Side-chain preferences of a minibinder against an HPt domain-containing protein

The binder covers a largely helical surface of its target, an HPt domain-containing protein. An acidic edge borders a patch of leucine, tyrosine and glycine residues, and beyond it lies a polar region rich in arginine and asparagine. The binder, a miniprotein of 93 residues, meets this surface with its first and third helices. Every structure and effect described here is a computational prediction rather than a measurement.

Target sequence: MTVVYIDEDLEDLIPEFLENRRRDIDRMKRLVEEGKHEELTQLGHNLKGSGGGYGFTEISEIGRGIEEAGARGDREAMASLCERLATYLATVTVQVRRPE

Starting binder sequence: VPADDLPITREELEALIDKADRQFRQVVEKRHRRSGVTEGEKERLNREFRETLDRNFPELLKLSRDDALEEVEGIAGFFFKLLAAVRERAARR

Predicted starting complex, target first:
Amino acid sequence: MTVVYIDEDLEDLIPEFLENRRRDIDRMKRLVEEGKHEELTQLGHNLKGSGGGYGFTEISEIGRGIEEAGARGDREAMASLCERLATYLATVTVQVRRPE
Amino acid sequence: VPADDLPITREELEALIDKADRQFRQVVEKRHRRSGVTEGEKERLNREFRETLDRNFPELLKLSRDDALEEVEGIAGFFFKLLAAVRERAARR
């Protein structure tokens, strides 16, 4: 079980953000199978930014990993990172952080 | 979703950008009383975010619905980081 604390200001955006990430899993699997490494690299870059900006450090780290694996054409690493993202999304619990 | 690979329509992209713009503006405004961020700083962030989306509109229109959504969320994430940096600087003033 993984708990993530999200900025109160972003709370209303989180459900849709996570749903979009769940659809990314299916798309990533297709891109890996099709060998579309440049598209995966761009997706990884965007996940790194959106994960970080929305407060999901694990999603940001996965995005960075995908970006790096895509740059070197490492299909096995990209597939492993897709599974890591799927597991994270299935187990994450979101709580809202209120400032003191 | 079966429509994931279909090209985004112009109407869909306009709606996506308008929604992202509204959401970003709402986040920028939520802490204005406590953050120390000036109205000028908020205006600049809001303007630059919308301008970045508008500047990317032609390239976004070439993408599938899912790819366009993901690109817009990536842009939003970058600007949320910029907002956090602006808020941190303001808190130090």

At the outset, binder helix 1 runs along target D9, L10, D12, L13 and E16, while helix 3 reaches from target R27 past N46 to G53 and Y54. Each candidate introduces substitutions into the template, meaning the best binder so far, and is compared with it.

Judged against the starting template, E70N confers improved predicted binding. The binder's E70, in helix 3, rests against target L43 and N46, whereas the asparagine forms a hydrogen bond with target R21. A shorter, neutral side chain may be easier to accommodate here, near both a leucine and the target's acidic D24. E70N is carried forward.

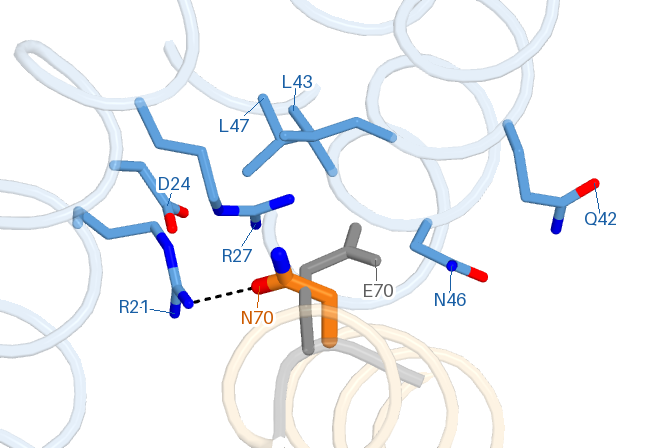
E70N is shown near target R21, D24, L43 and N46, with the old side chain gray, the new one orange and target residues blue. In every panel, a dashed line is a polar contact in that particular model; the description keeps to bonds found in a majority of the models.

The model estimates that D67Q boosts binding. In helix 3, the binder's D67 forms a salt bridge with target R27 but also lies near the like charge of target E39. Glutamine hydrogen bonds to E39 instead, and binder N70 gains a hydrogen bond to target R27 and contact with L43 and N46. Relief of charge repulsion plausibly outweighs the lost bridge, and D67Q joins the template.

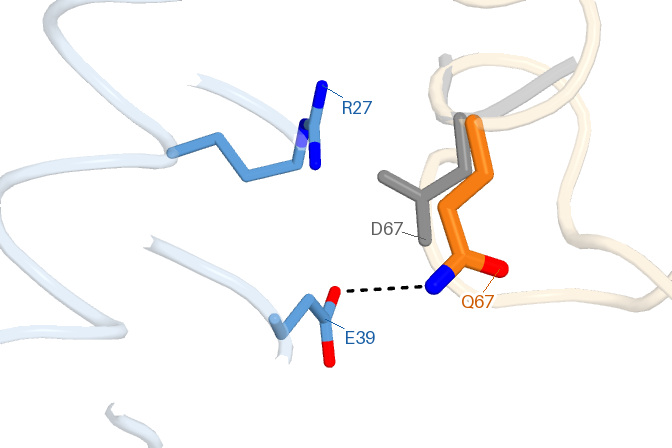
D67Q is shown beside target R27 and E39.

Variant D4Q behaves in the prediction as a binder equivalent to the template. The loop aspartate pairs with target R23, while glutamine finds no lasting partner. This salt bridge therefore seems to contribute little, and the template stays as it is.

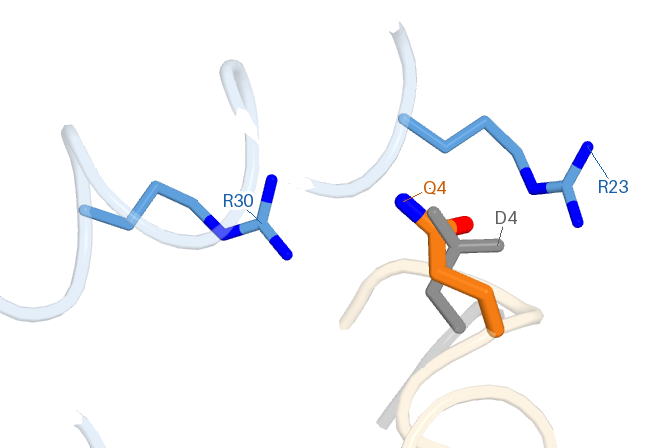
D4Q is shown with target R23 and R30.

The V27E+E73W variant's predicted affinity for the target decreases sharply. In the template, V27 of helix 1 lies against target D9, L10 and L13, and E73 of helix 3 hydrogen bonds to target N20 and pairs with R21. The variant cannot be placed reliably, so its contacts are unknown. Either an acid beside leucines and an aspartate or a bulky ring in a polar site could be responsible, and neither is kept.

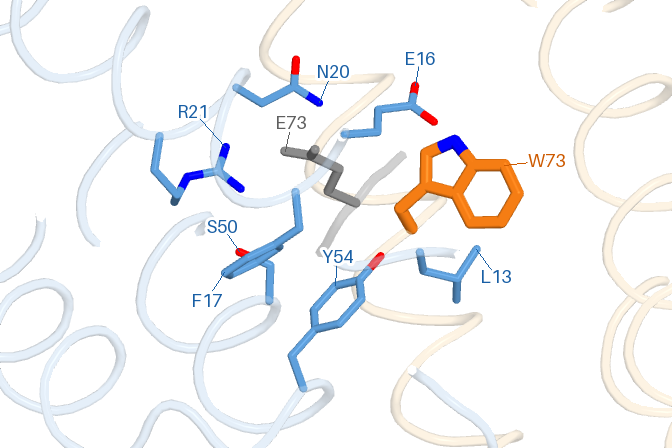
E73W is shown among target F17, N20, R21 and Y54.

In silico, E73R should greatly lower affinity for the target. Again no dependable bound arrangement emerges, but here a single substitution is the cause. Arginine would bring a positive charge to the site where glutamate engages target N20 and R21, which suggests that this position needs an acidic hydrogen bond acceptor. The template retains E73.

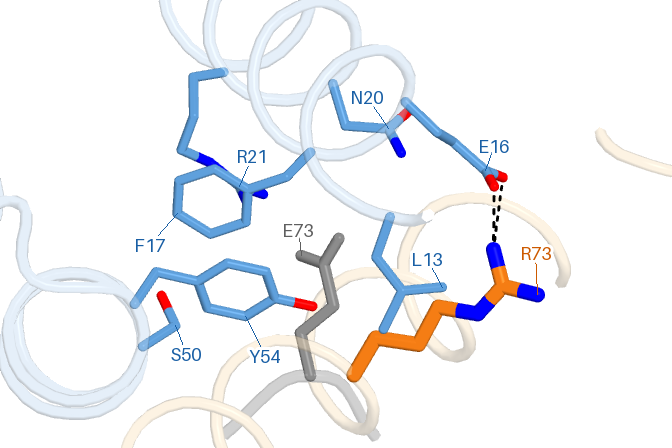
E73R is shown among target E16, N20, R21 and S50.

Relative to the template, S64T confers essentially no change in computed binding. Neither serine nor threonine at this binder loop position makes sustained contact with the target, so the added methyl group has no evident role. It is not adopted.

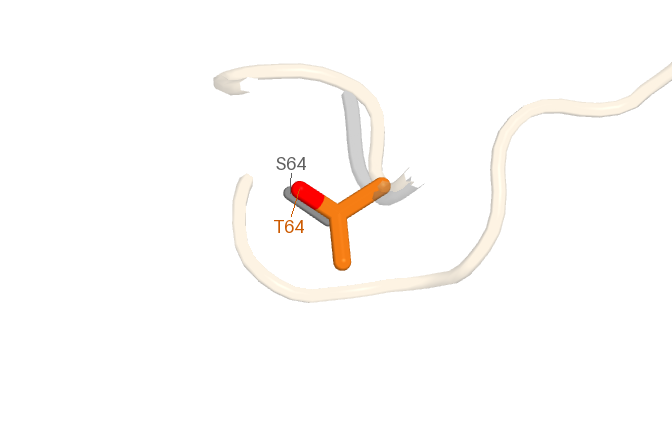
S64T is shown with no target residue near enough to be drawn.

By the model's estimate, R31Q+F80G severely diminishes binding. The binder's R31, in helix 1, has no stable partner in this template, whereas F80, in helix 3, nestles against target L10, L13, G53 and Y54. The variant has no trustworthy placement. Removing the ring from this hydrophobic patch is the likelier cause, and glycine may also loosen the helix, but the two substitutions are not separated. Both are set aside.

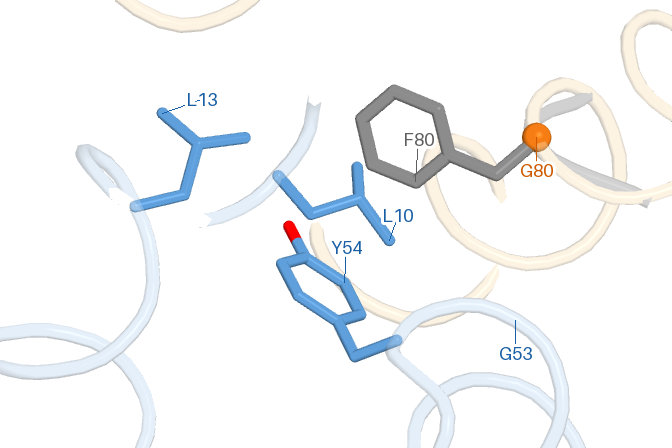
F80G is shown with target L10, L13, G53 and Y54, the variant being laid onto the earlier design's pose.

Variant R34I is modelled as binding about as well as the template. Neither side chain at this helix 1 position engages the target consistently. Binder N70 loses its contact with target L43 at no apparent cost, and the template keeps R34.

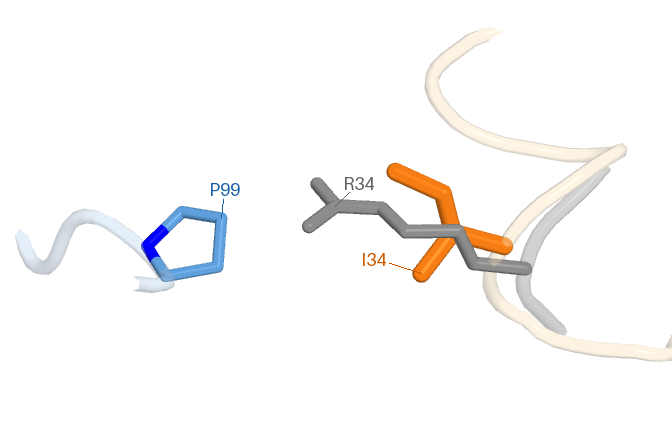
R34I is shown with target P99.

The K81T variant's predicted affinity is maintained. The binder's K81, in helix 3, lies across target G52 and G53, which the shorter threonine only grazes. Close contact from this position appears dispensable, but with nothing gained the lysine remains.

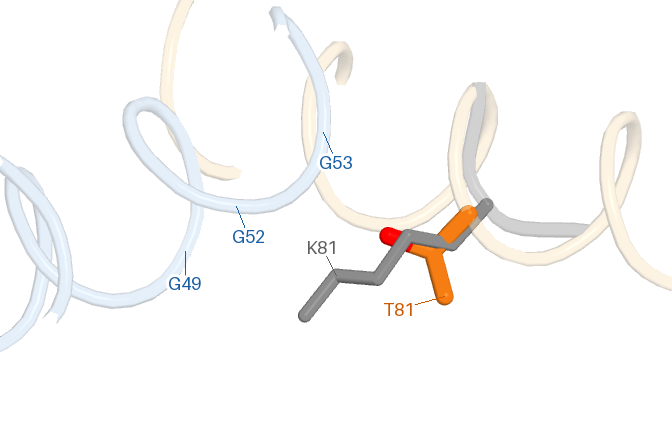
K81T is shown beside target G49, G52 and G53.

According to the computation, L69D+E71R should lower affinity. In binder helix 3, position 69 trades contact with target N20 for a salt bridge to R23, and position 71 gives up hydrogen bonds to target Q42 and N46, the arginine merely brushing N46. Elsewhere, binder R34 gains salt bridges to target E8 and D9, while binder D66, N70 and R87 lose contacts with target R23, L43 and D9, respectively. The new ion pairs apparently fail to repay these losses. Neither substitution can be blamed alone, and neither is retained.

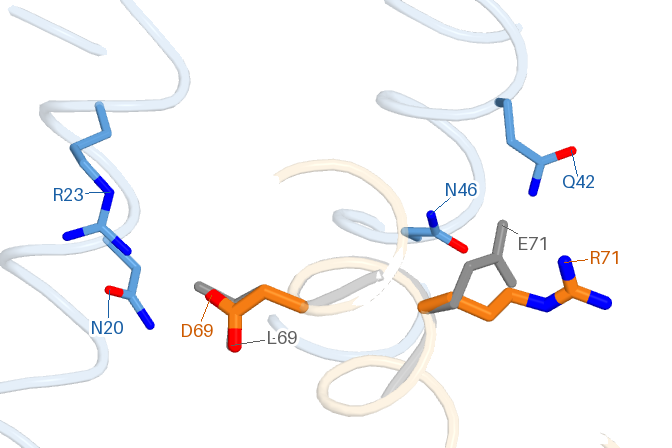
L69D+E71R is shown with target N20, R23, Q42 and N46.

Set against the template, G77L confers greatly diminished predicted binding. The binder's G77, in helix 3, sits just within reach of target G49, S50, G53 and Y54. Leucine presses on the last two, and the binder shifts. Its Q23, V27 and K30 lose their packing against target L13, L10 and D9, and its D66 approaches the like charge of target D24, although its R31 gains bonds to target E8. The helices probably approach too closely here to admit a large side chain, and glycine is kept.

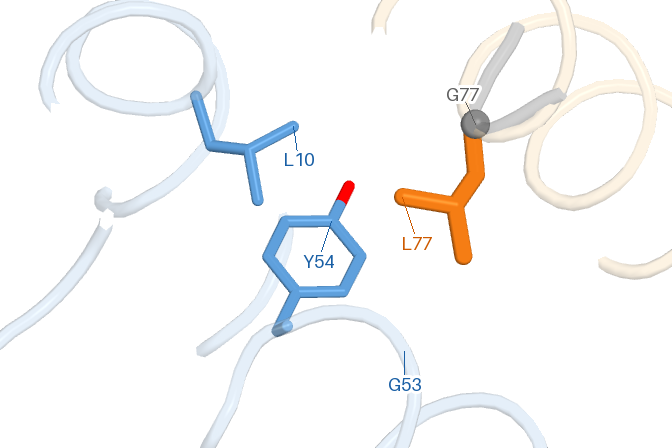
G77L is shown with target L10, G53 and Y54, the old binder being laid onto the new pose.

The model estimates that N70T+F80V weakens binding by a large margin. Threonine keeps the hydrogen bond to target R27 and contact with N46, but lacks the asparagine's hydrogen bond to target D24 and its contact with L43. Valine reaches only target L10, leaving L13, G53 and Y54. Smaller rearrangements, including a new hydrogen bond from binder Q23 to target E16, do not compensate. Both positions lose interactions, so the cost cannot be apportioned, and the template is unchanged.

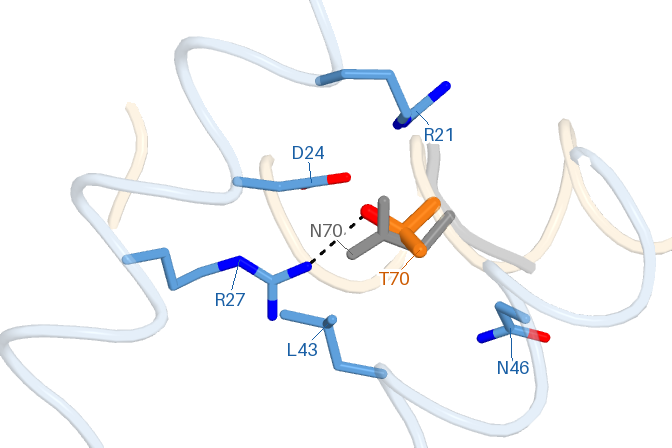
N70T is shown among target D24, R27, L43 and N46.

Variant N70Q behaves as a compromised binder in the prediction. Glutamine preserves the hydrogen bond to target R27 and packing against L43, but loses the bond to D24 and contact with N46. Because the amide group is the same, the added length is the likely fault, consistent with the poorer showing of the similarly long glutamate. N70 stays in the template.

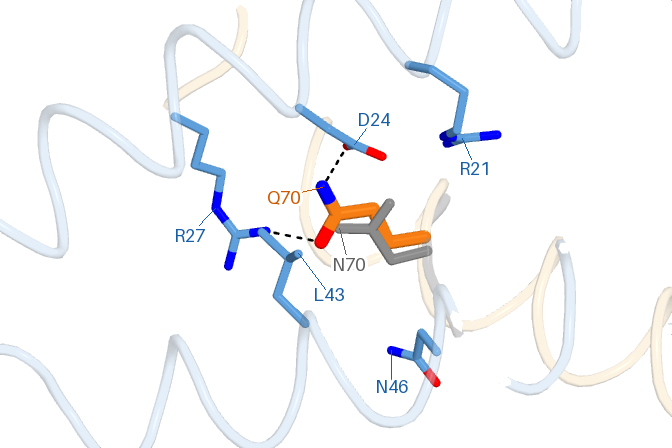
N70Q is shown among target R21, D24, R27, L43 and N46.

The R31A+G74E variant's computed affinity increases. The binder's G74, in helix 3, scarcely reaches target N46 and S50, whereas glutamate hydrogen bonds to target H45 and N46 and lies against the latter. In helix 1, an unengaged arginine becomes an alanine that skims target D9. Binder R34 now contacts target E8 and pairs with D9, and binder R87 adds a bridge to target D7, while binder N70 leaves target L43. The glutamate's bonds offer a direct explanation, but the rearrangement at the acidic edge may also help. Both substitutions enter the template.

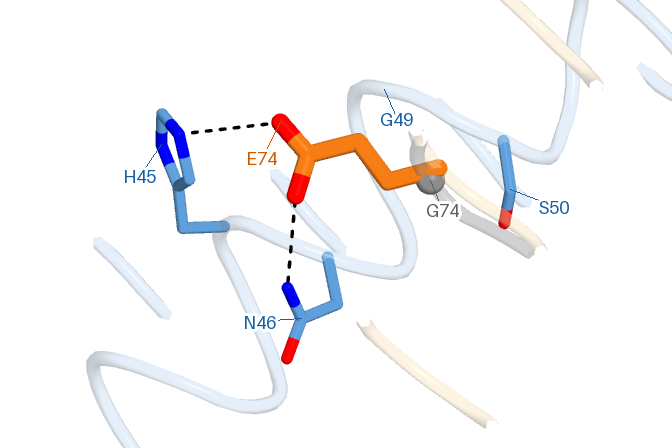
G74E is shown with target H45, N46, G49 and S50.

In silico, E71A+R87K should not appreciably alter affinity. In helix 3, lysine reproduces the arginine's salt bridges to target D7 and D9, suggesting that either positive side chain serves. Alanine forfeits the hydrogen bonds to target Q42 and N46. The pair is not carried forward.

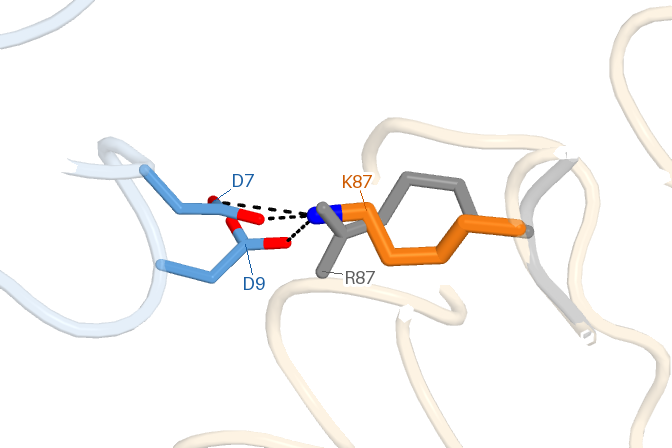
R87K is shown beside target D7 and D9.

Judged against the same template, E71A alone confers no real change in predicted binding. The hydrogen bonds to target Q42 and N46 again disappear, so they seem expendable, perhaps because binder E74 also engages N46. The template keeps E71.

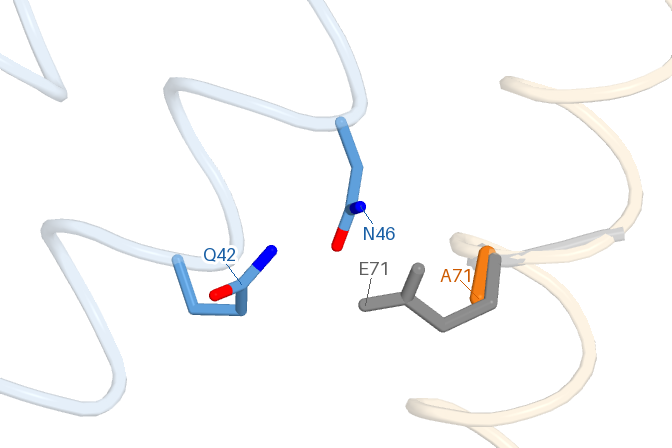
E71A is shown beside target Q42 and N46.

The model estimates that D66T leaves binding about the same. The binder's D66, in helix 3, forms salt bridges with target R23 and R27, while threonine simply rests against R27. The contacts do not explain why losing these bridges costs so little. The substitution is not adopted.

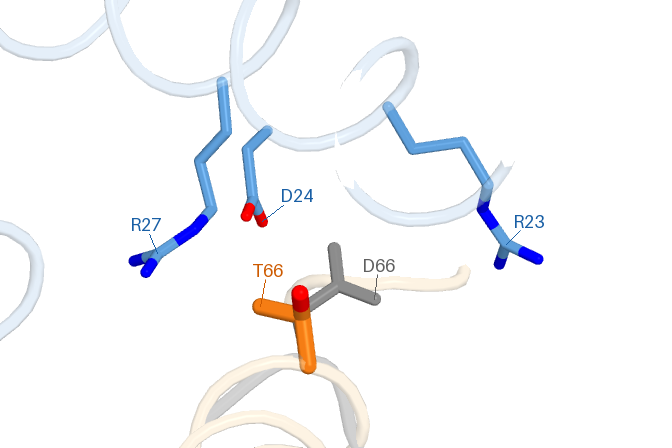
D66T is shown with target R23, D24 and R27.

The best design of the series is therefore R31A+D67Q+N70-bearing with G74E added, that is, R31A+D67Q+E70N+G74E relative to the start. It ranks far above the starting binder in predicted binding, and its interface is modelled with confidence.

Final binder sequence: VPADDLPITREELEALIDKADRQFRQVVEKAHRRSGVTEGEKERLNREFRETLDRNFPELLKLSRDQALNEVEEIAGFFFKLLAAVRERAARR

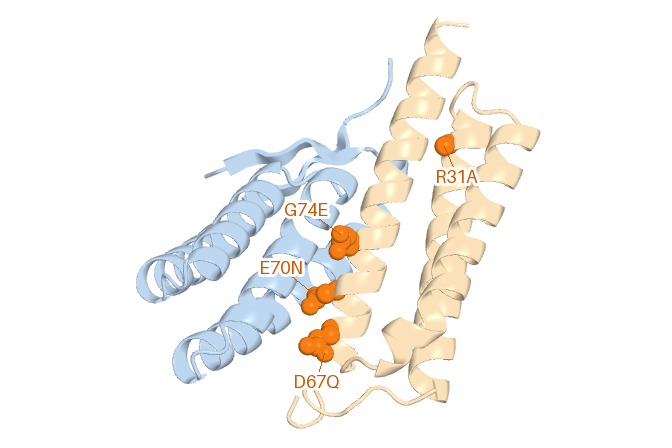
The final complex is shown with the target pale blue, the binder pale orange and the side chains that differ from the start as orange spheres.

Against this target, the predictions favor an interface carried by binder helix 3. They prefer glutamate at 73, facing target N20 and R21, and asparagine rather than a longer side chain at 70, facing target D24 and R27. A neutral glutamine suits position 67 beside target E39, and glycine suits the close approach at 77. Evidence from paired substitutions, which is less direct, supports a large hydrophobic ring at 80 and a nonpolar residue at 27 over target L10 and L13, along with glutamate at 74 reaching target H45 and N46, accompanied by alanine at 31.

Binder positions 4, 34, 64, 66 and 81 tolerate the substitutions tried, as do 71 with alanine and 87 with lysine, so a modelled salt bridge or hydrogen bond is not always an important one. The predictions disfavor a positive charge at 73, bulk at 77 and acids at 67 or 70, as well as the combinations that shrink the binder's F80, put a charge at 27, or pair aspartate at 69 with arginine at 71.